User: The target is a DUF2262 domain-containing protein from Campylobacter: MTLKFGELEKVAVDDGFIWYAETGLKSENFGQVPFCLVSTDRADVDDETALLADRIASDIDQHIKEALVFLKDELRRGCFLSKDELSLLDVPVCELPFSSPQCTFYAGDKQWLMRFAEGELDICEPYGIGVIFEGEKPLCLENLELSSEC
The starting minibinder is: MSEEALERGLELASMMLGMKLPEDAVRDLKERLREGASSEEELKEIVMQVVFNFQQMLKDKHKKRHGLNN

A model of the two together, with the target as the first chain:
């Protein structure tokens, strides 16, 4: 599968398909950014999802910045952090305690996940913390904790 | 089984996930690589199955959190 930013390799798996960029994307601030699409119900990526993925990849550093701004604002607004943890957010965006960004798209879905796989907050254990986008707009914070029981 | 294939598989999977693999994913990868990989292409297929399973787990967590309050 060929996008403007590069080639995605398609791999058939037991319950679907994955398309991934072998070297990921390059970010000025974060280095290599893993980039993939997944599907459980189709063998080909629809044009709309492919165009979205290509737009995100073409401006990855801007979308990472938007995700970080959104994440900071949502963490401050909610009740996710201790008082000590809140003080960790009093830094410039590029110094926020979140790293290892990556993108996962879902064929046929206008929502996709930007995950910061590592961070200095308790909420980042063990899988990091995510921002769900709809199109190019951040939509909601995604808590990826193992023990998020009701 | 090739220790080199396992080390390369762990490296590739960890790179794709941006983290060290959880222990259950490591065990799954080890089992899938028991007989080794006959090519780089086969290694990638095995690793991508593990990566796919992880991505589906994350999507299921999202669905569970937002769907359980229906």
């Amino acid at each position: 599968m060929t996008l403007k930013f590069g080639e995605l390799e398609k791999v058939a798996v037991d319950d679907g398909f994955i398309w991934y960029a072998e070297t990921g994307l390059k970010s000025e601030n974060f280095g290599q950014v893993p980039f993939c699409l997944v599907s459980t119900d189709r063998a080909d990526v629809d044009d709309e999802t492919a165009l979205l993925a290509d737009r995100i990849a073409s401006d990855i550093d801007q979308h990472i910045k938007e995700a970080l701004v959104f994440l900071k604002d949502e963490l401050r607004r909610g009740c996710f952090l201790s008082k000590d943890e809140l003080s960790l957010l009093d830094v410039p965006v590029c110094e926020l305690p979140f790293s290892s960004p990556q993108c996962t798209f879902y064929a046929g879905d206008k929502q996709w996940l930007m995950r910061f796989a590592e961070g200095e907050l308790d909420i980042c254990e063990p899988y990091g913390i995510g921002v769900i986008f709809e199109g190019e707009k951040p939509l909601c914070l995604e808590n990826l904790e193992l023990s998020s029981e009701c | 089984m090739s220790e080199e294939a396992l080390e390369r598989g762990l490296e590739l999977a960890s790179m794709m996930l941006g983290m060290k693999l959880p222990e259950d994913a490591v065990r799954d990868l080890k089992e899938r690589l028991r007989e080794g990989a006959s090519s780089e292409e086969e290694l990638k297929e095995i690793v991508m199955q593990v990566v796919f399973n992880f991505q589906q787990m994350l999507k299921d967590k999202h669905k569970k959190r937002h769907g359980l309050n229906n």
Where do they meet?

Expert: The binder's third helix lies across the target's strands and nearby loops. Binder M48, V51 and F52 cover a nonpolar patch including target V13, I18 and V38, while binder F54 meets target R115 and Y127. Helix 1 adds contacts alongside. All structures and binding outcomes here are computational estimates, not measurements.

User: What does the first round, Q55H+M57F, do?

Expert: It is predicted to improve binding, so this becomes the working design. In helix 3, H55 keeps glutamine's hydrogen bond to target T104 but leaves C36. F57 replaces methionine against target Y127, where two aromatic rings may fit well. Neither swap can be credited alone.

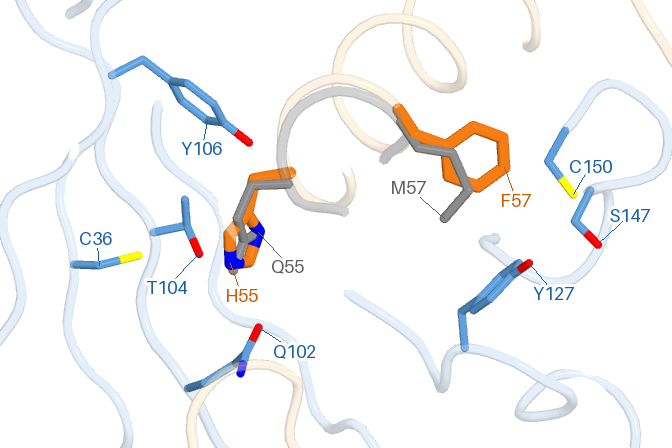
Q55H+M57F near target T104 and Y127, with old side chains gray, new ones orange and target residues blue. These views use one predicted model apiece and draw its polar contacts as dashes; some don't hold up in repeat predictions, and the text doesn't count them.

User: How about G18N+F52E?

Expert: That is a far poorer predicted binder, and the working design stands. Loop residue G18 only grazes the target, whereas F52 rests on target V13, D15, G16, F17 and V38. The variant cannot be placed reliably, but an acid plausibly suits neither the nonpolar patch nor D15.

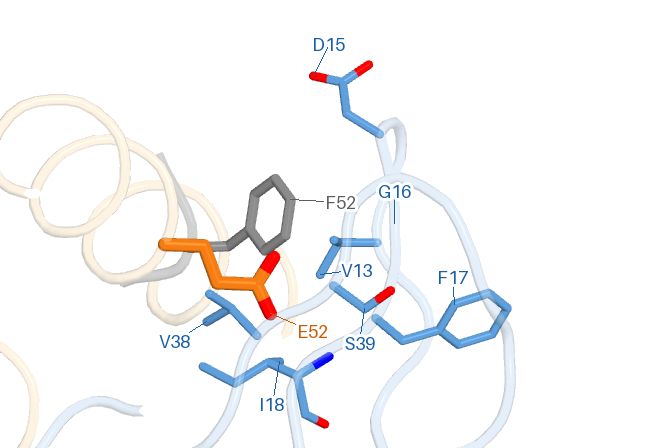
F52E laid onto the earlier pose, beside target V13, D15 and V38.

User: And F52R+N53F?

Expert: The pair is predicted to weaken binding and is dropped. R52 makes a salt bridge with target D15 and retains V13 and V38, but loses G16 and F17. Binder N53 only skims target D15, and F53 finds no lasting partner. Charge pairing apparently cannot replace the ring's coverage.

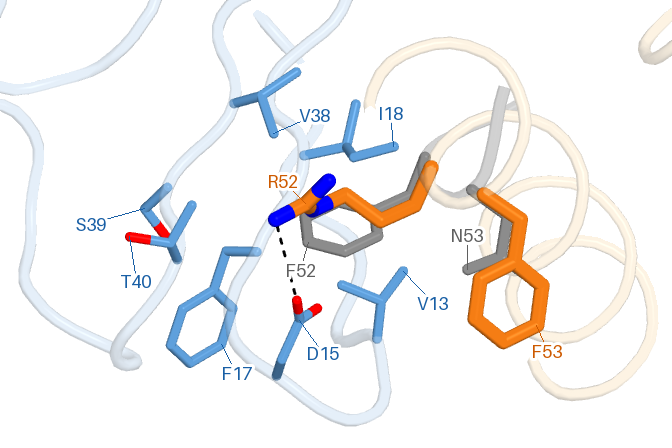
F52R+N53F beside target V13, D15 and V38.

User: What happens with L17Q+F52H?

Expert: It is much less likely to bind, by the model, so neither swap stays. No dependable pose emerges. Histidine may be too polar for F52's patch, and changing L17 in helix 1 may disturb its backbone hydrogen bond to target R115.

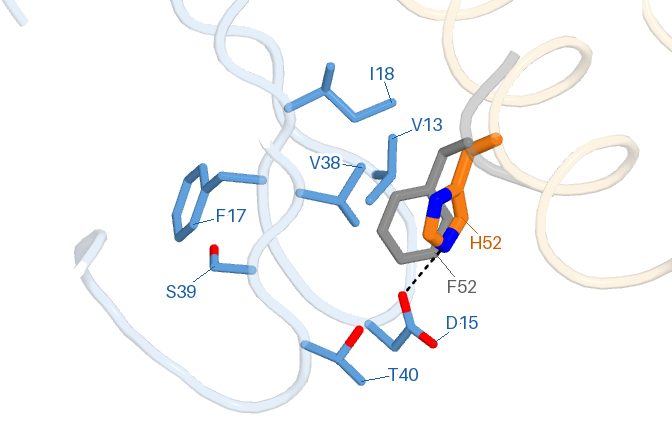
F52H near target V13, F17 and V38.

User: What about F52D+L58A?

Expert: This is predicted to be severely damaging and is discarded. D52 keeps target V13 and bonds to D14's backbone, but sits near that residue's negative charge. A58 loses leucine's light contact with target L113, R115 and L144. The binder shifts, and its M48 leaves target I18, suggesting a lost anchor.

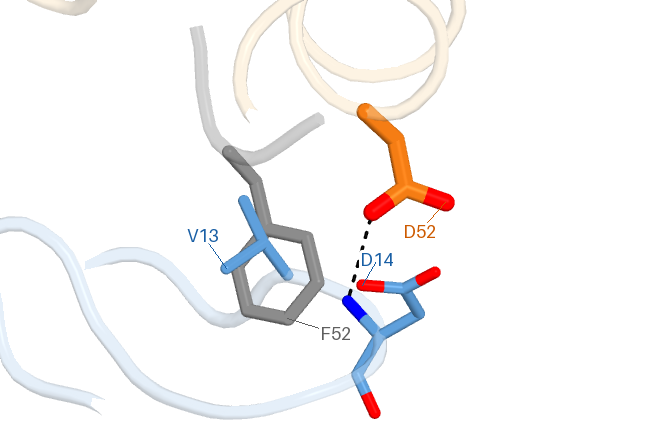
F52D by target V13 and D14, with the old binder laid onto the new pose.

User: How does K44N+Q49M fare?

Expert: It is a poorer predicted binder and is not kept. In helix 3, N44 gives up lysine's salt bridge to target E9. M49 still meets target V13, but lacks the amide for a hydrogen bond to D14's backbone. Either polar loss could be responsible.

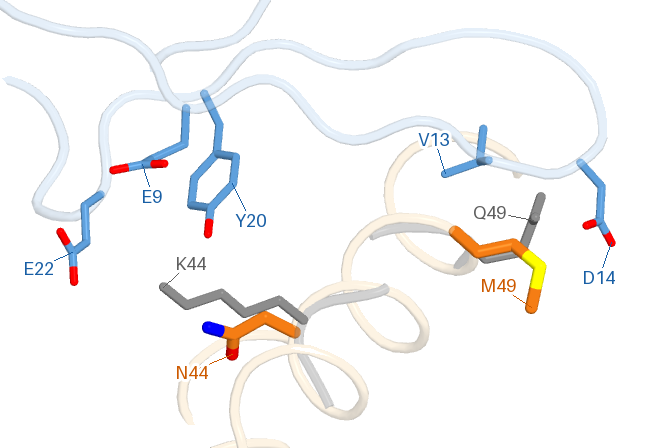
K44N+Q49M with target E9, V13 and D14.

User: And F57V+R65M?

Expert: These swaps are predicted to be tolerated, without a gain, so the working design stays. V57 no longer reaches target Y127, and M65, late in helix 3, loses arginine's hydrogen bond to the backbone of target N143. Those contacts seem dispensable here.

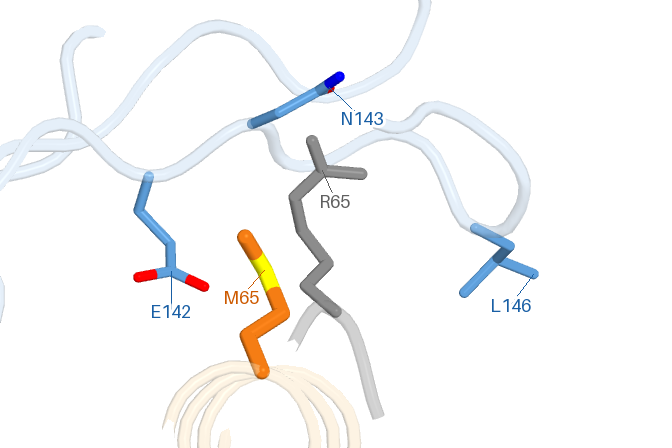
R65M near target E142, N143 and L146.

User: What does F52S+K59D do?

Expert: It is predicted to impair binding and is set aside. Of phenylalanine's partners, small S52 keeps only target V13. D59 stays against target Y106, but turns a salt bridge with D109 into a meeting of like charges. Both changes plausibly cost something.

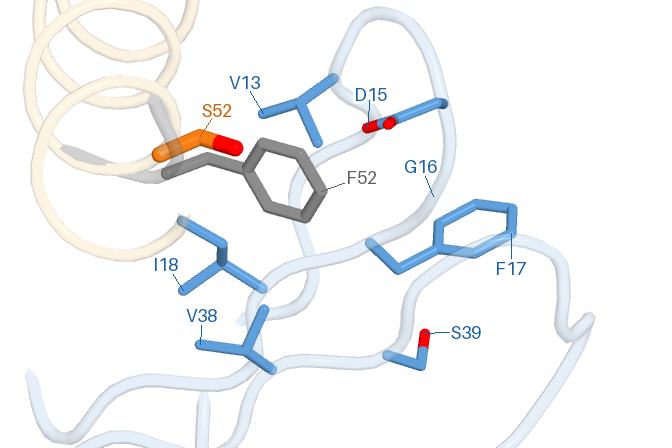
F52S beside target V13, F17 and V38.

User: And F52S+F54D?

Expert: By the model, this variant is far less likely to bind, and it is dropped. It has no trustworthy pose. The previous round shares S52 and suffers less, which suggests that losing F54's ring against target R115 and Y127 is costly.

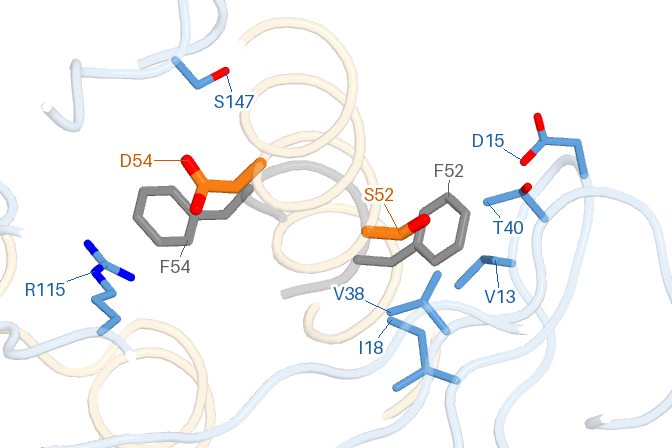
F52S+F54D with target V13, V38 and R115.

User: What comes of M19Y+H62R?

Expert: The result is a better predicted binder and the new working design. R62 trades histidine's hydrogen bond to target E142 for contact spanning I132 and E142. In the binder's loop, Y19 leaves target Y127, while binder P22 settles there and binder K20 forms a salt bridge with target E125. Arginine's reach or the loop's new contacts could explain the gain.

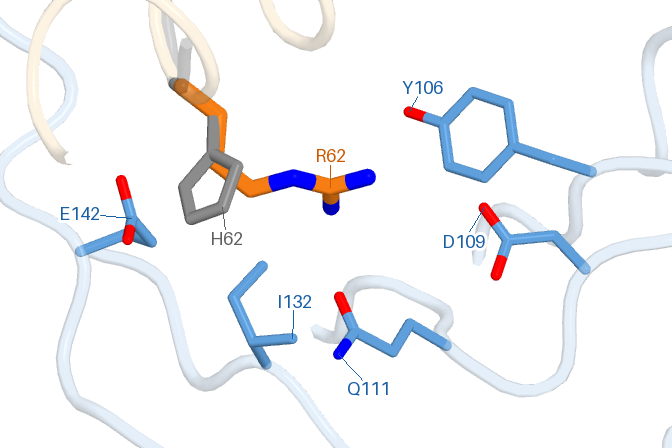
H62R near target I132 and E142.

User: How about H55Y+R62H?

Expert: Together they are predicted to weaken binding, so H55 and R62 remain. Y55 gains hydrogen bonds to target Q102 and Y106 but loses the one to T104. H62 recovers its bond to target E142 and gives up I132. The new bonds apparently do not repay the losses.

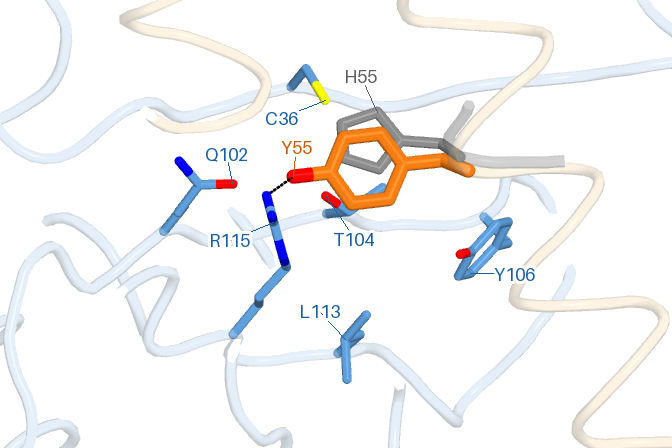
H55Y among target Q102, T104 and Y106.

User: And H55D+H66K?

Expert: This pair is predicted to be damaging and is left out. D55 bonds to target Y106 instead of T104, and K66 loses histidine's hydrogen bond to target E142. Leaving T104 again accompanies a setback, though the second swap clouds the cause.

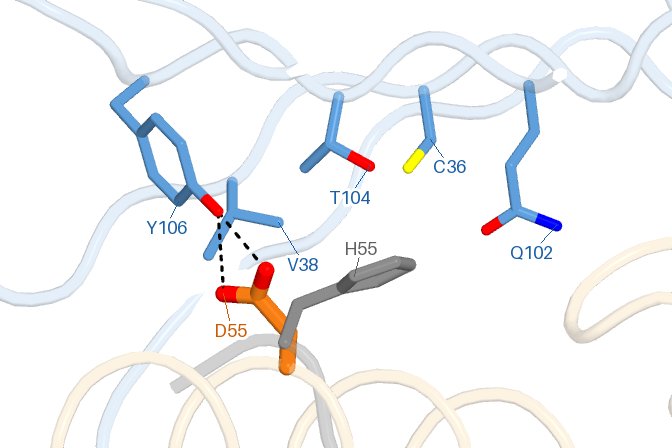
H55D near target T104 and Y106.

User: What about L17H+K61Y?

Expert: It is a much poorer predicted binder and goes no further. H17 loses the backbone hydrogen bonds to target Q102 and R115, perhaps because leucine holds that backbone in place. In helix 3, Y61 rests on target S147, giving up lysine's bonds to the backbone of L144 and E145.

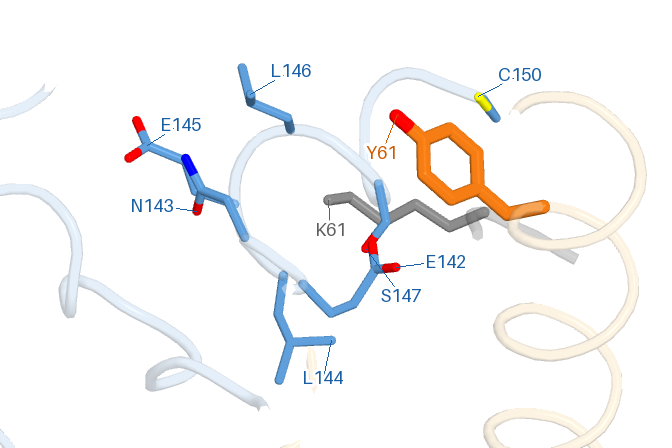
K61Y beside target L144, E145 and S147.

User: How does M15F+R65F turn out?

Expert: Predicted binding is about the same, and the working design is unchanged. In helix 1, F15 turns a glancing contact into packing against target T23, G24, Q32 and P34. F65 loses arginine's hydrogen bonds to the backbone of target N143 and E145, and binder K20 loses its salt bridge. Gains and losses may cancel.

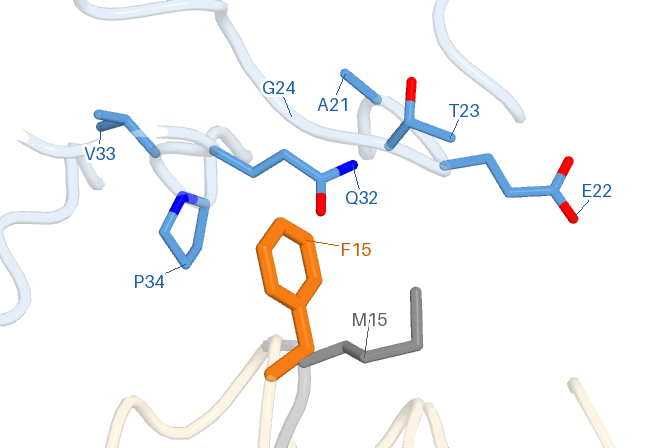
M15F with target T23, G24, Q32 and P34.

User: And A13L+Y19D?

Expert: These swaps are predicted to be advantageous, and both join the working design. The contacts do not explain why. Position 13 in helix 1 has no steady target partner before or after, and D19 puts a like charge near target E118, which tyrosine only brushes.

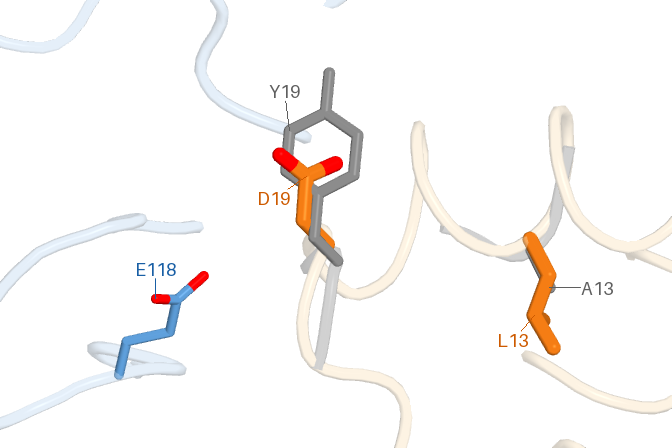
A13L+Y19D with target E118.

User: What does M16F+F52A do?

Expert: It is predicted to impair binding greatly and is rejected. F16 keeps methionine's contact with target Y20 and adds a backbone hydrogen bond to Q102. A52 reaches only target V13, so the uncovered patch is the likelier cause.

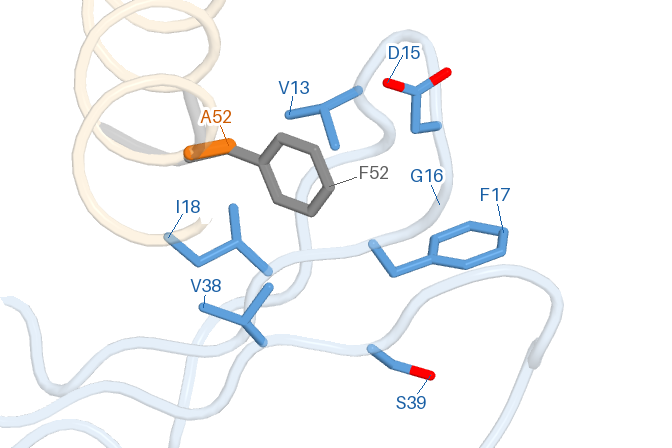
F52A near target V13, F17 and V38.

User: How about L58F+K59G?

Expert: The model makes it less likely to bind, so it is not adopted. F58 extends leucine's contact with target L144 to E145 and L146. G59 bonds to target Y106 through its backbone, but loses lysine's packing there and the salt bridge to D109. Glycine may also loosen the helix.

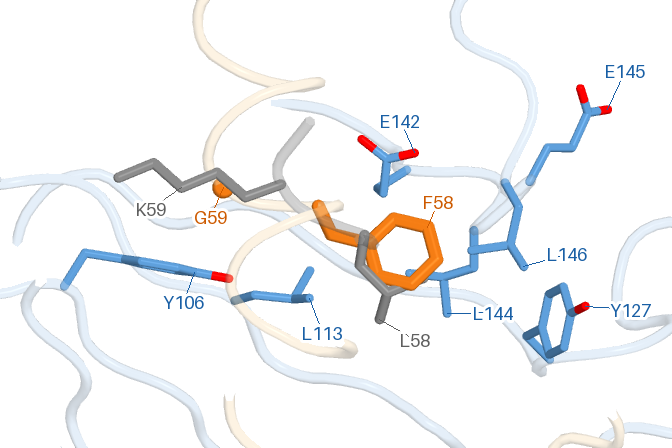
L58F+K59G beside target Y106, L144 and L146.

User: And F54Y+Q56S?

Expert: Binding is predicted to weaken sharply, and neither swap is kept. Y54 only skims target R115 and Y127, where phenylalanine sits snugly, while S56 loses glutamine's faint contact with target V38, T40 and Y106. The added hydroxyl may not fit, though its effect is not isolated.

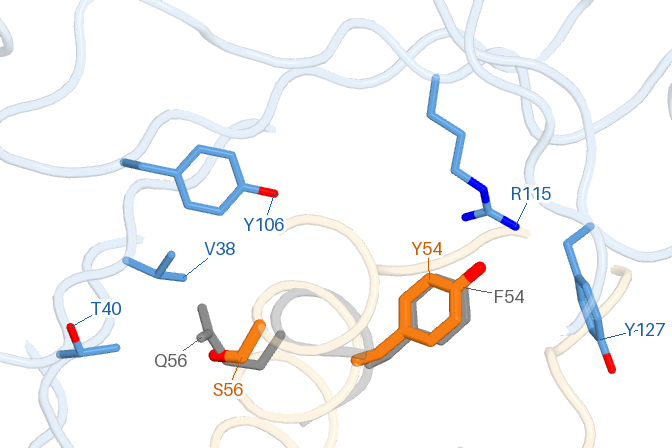
F54Y+Q56S with target Y106, R115 and Y127.

User: Which design is best overall?

Expert: The one carrying A13L+M19D+Q55H+M57F+H62R is a far better predicted binder than the start, with a confidently modelled interface: MSEEALERGLELLSMMLGDKLPEDAVRDLKERLREGASSEEELKEIVMQVVFNFHQFLKDKRKKRHGLNN

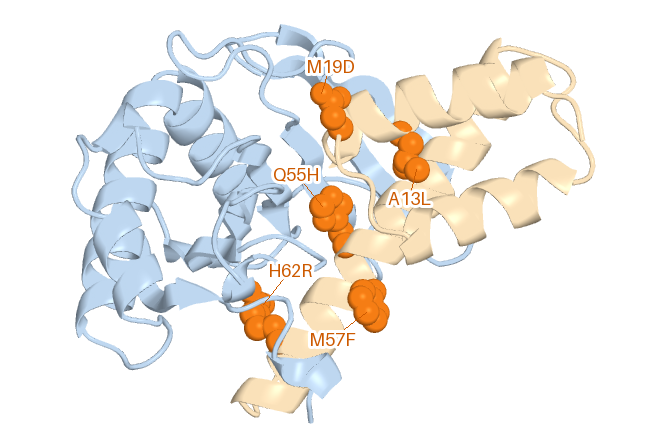
The final complex, with the target pale blue, the binder pale orange and side chains that differ from the start as orange spheres.

User: What does this target want from a binder?

Expert: The predictions favor a nonpolar face on helix 3, with F52 over target V13, F17 and V38, and F54 against target R115 and Y127. Binder M48 and V51 add packing but are untested.

Around that face, they favor polar side chains with specific partners: binder K44 near target E9 or E22, Q49 at the backbone of target D14, H55 at target T104, K59 at target D109, K61 near target L144 to S147, and R62 across target I132 and E142. In helix 1, they favor L17, whose backbone bonds to target Q102 and R115. Binder positions 15, 57 and 65 appear more forgiving.

Because the swaps come in pairs, each preference is an inference. The predictions argue most consistently against small, polar or charged residues at binder position 52, and also against polar replacements at 17 or 54 and an acid or glycine at 59.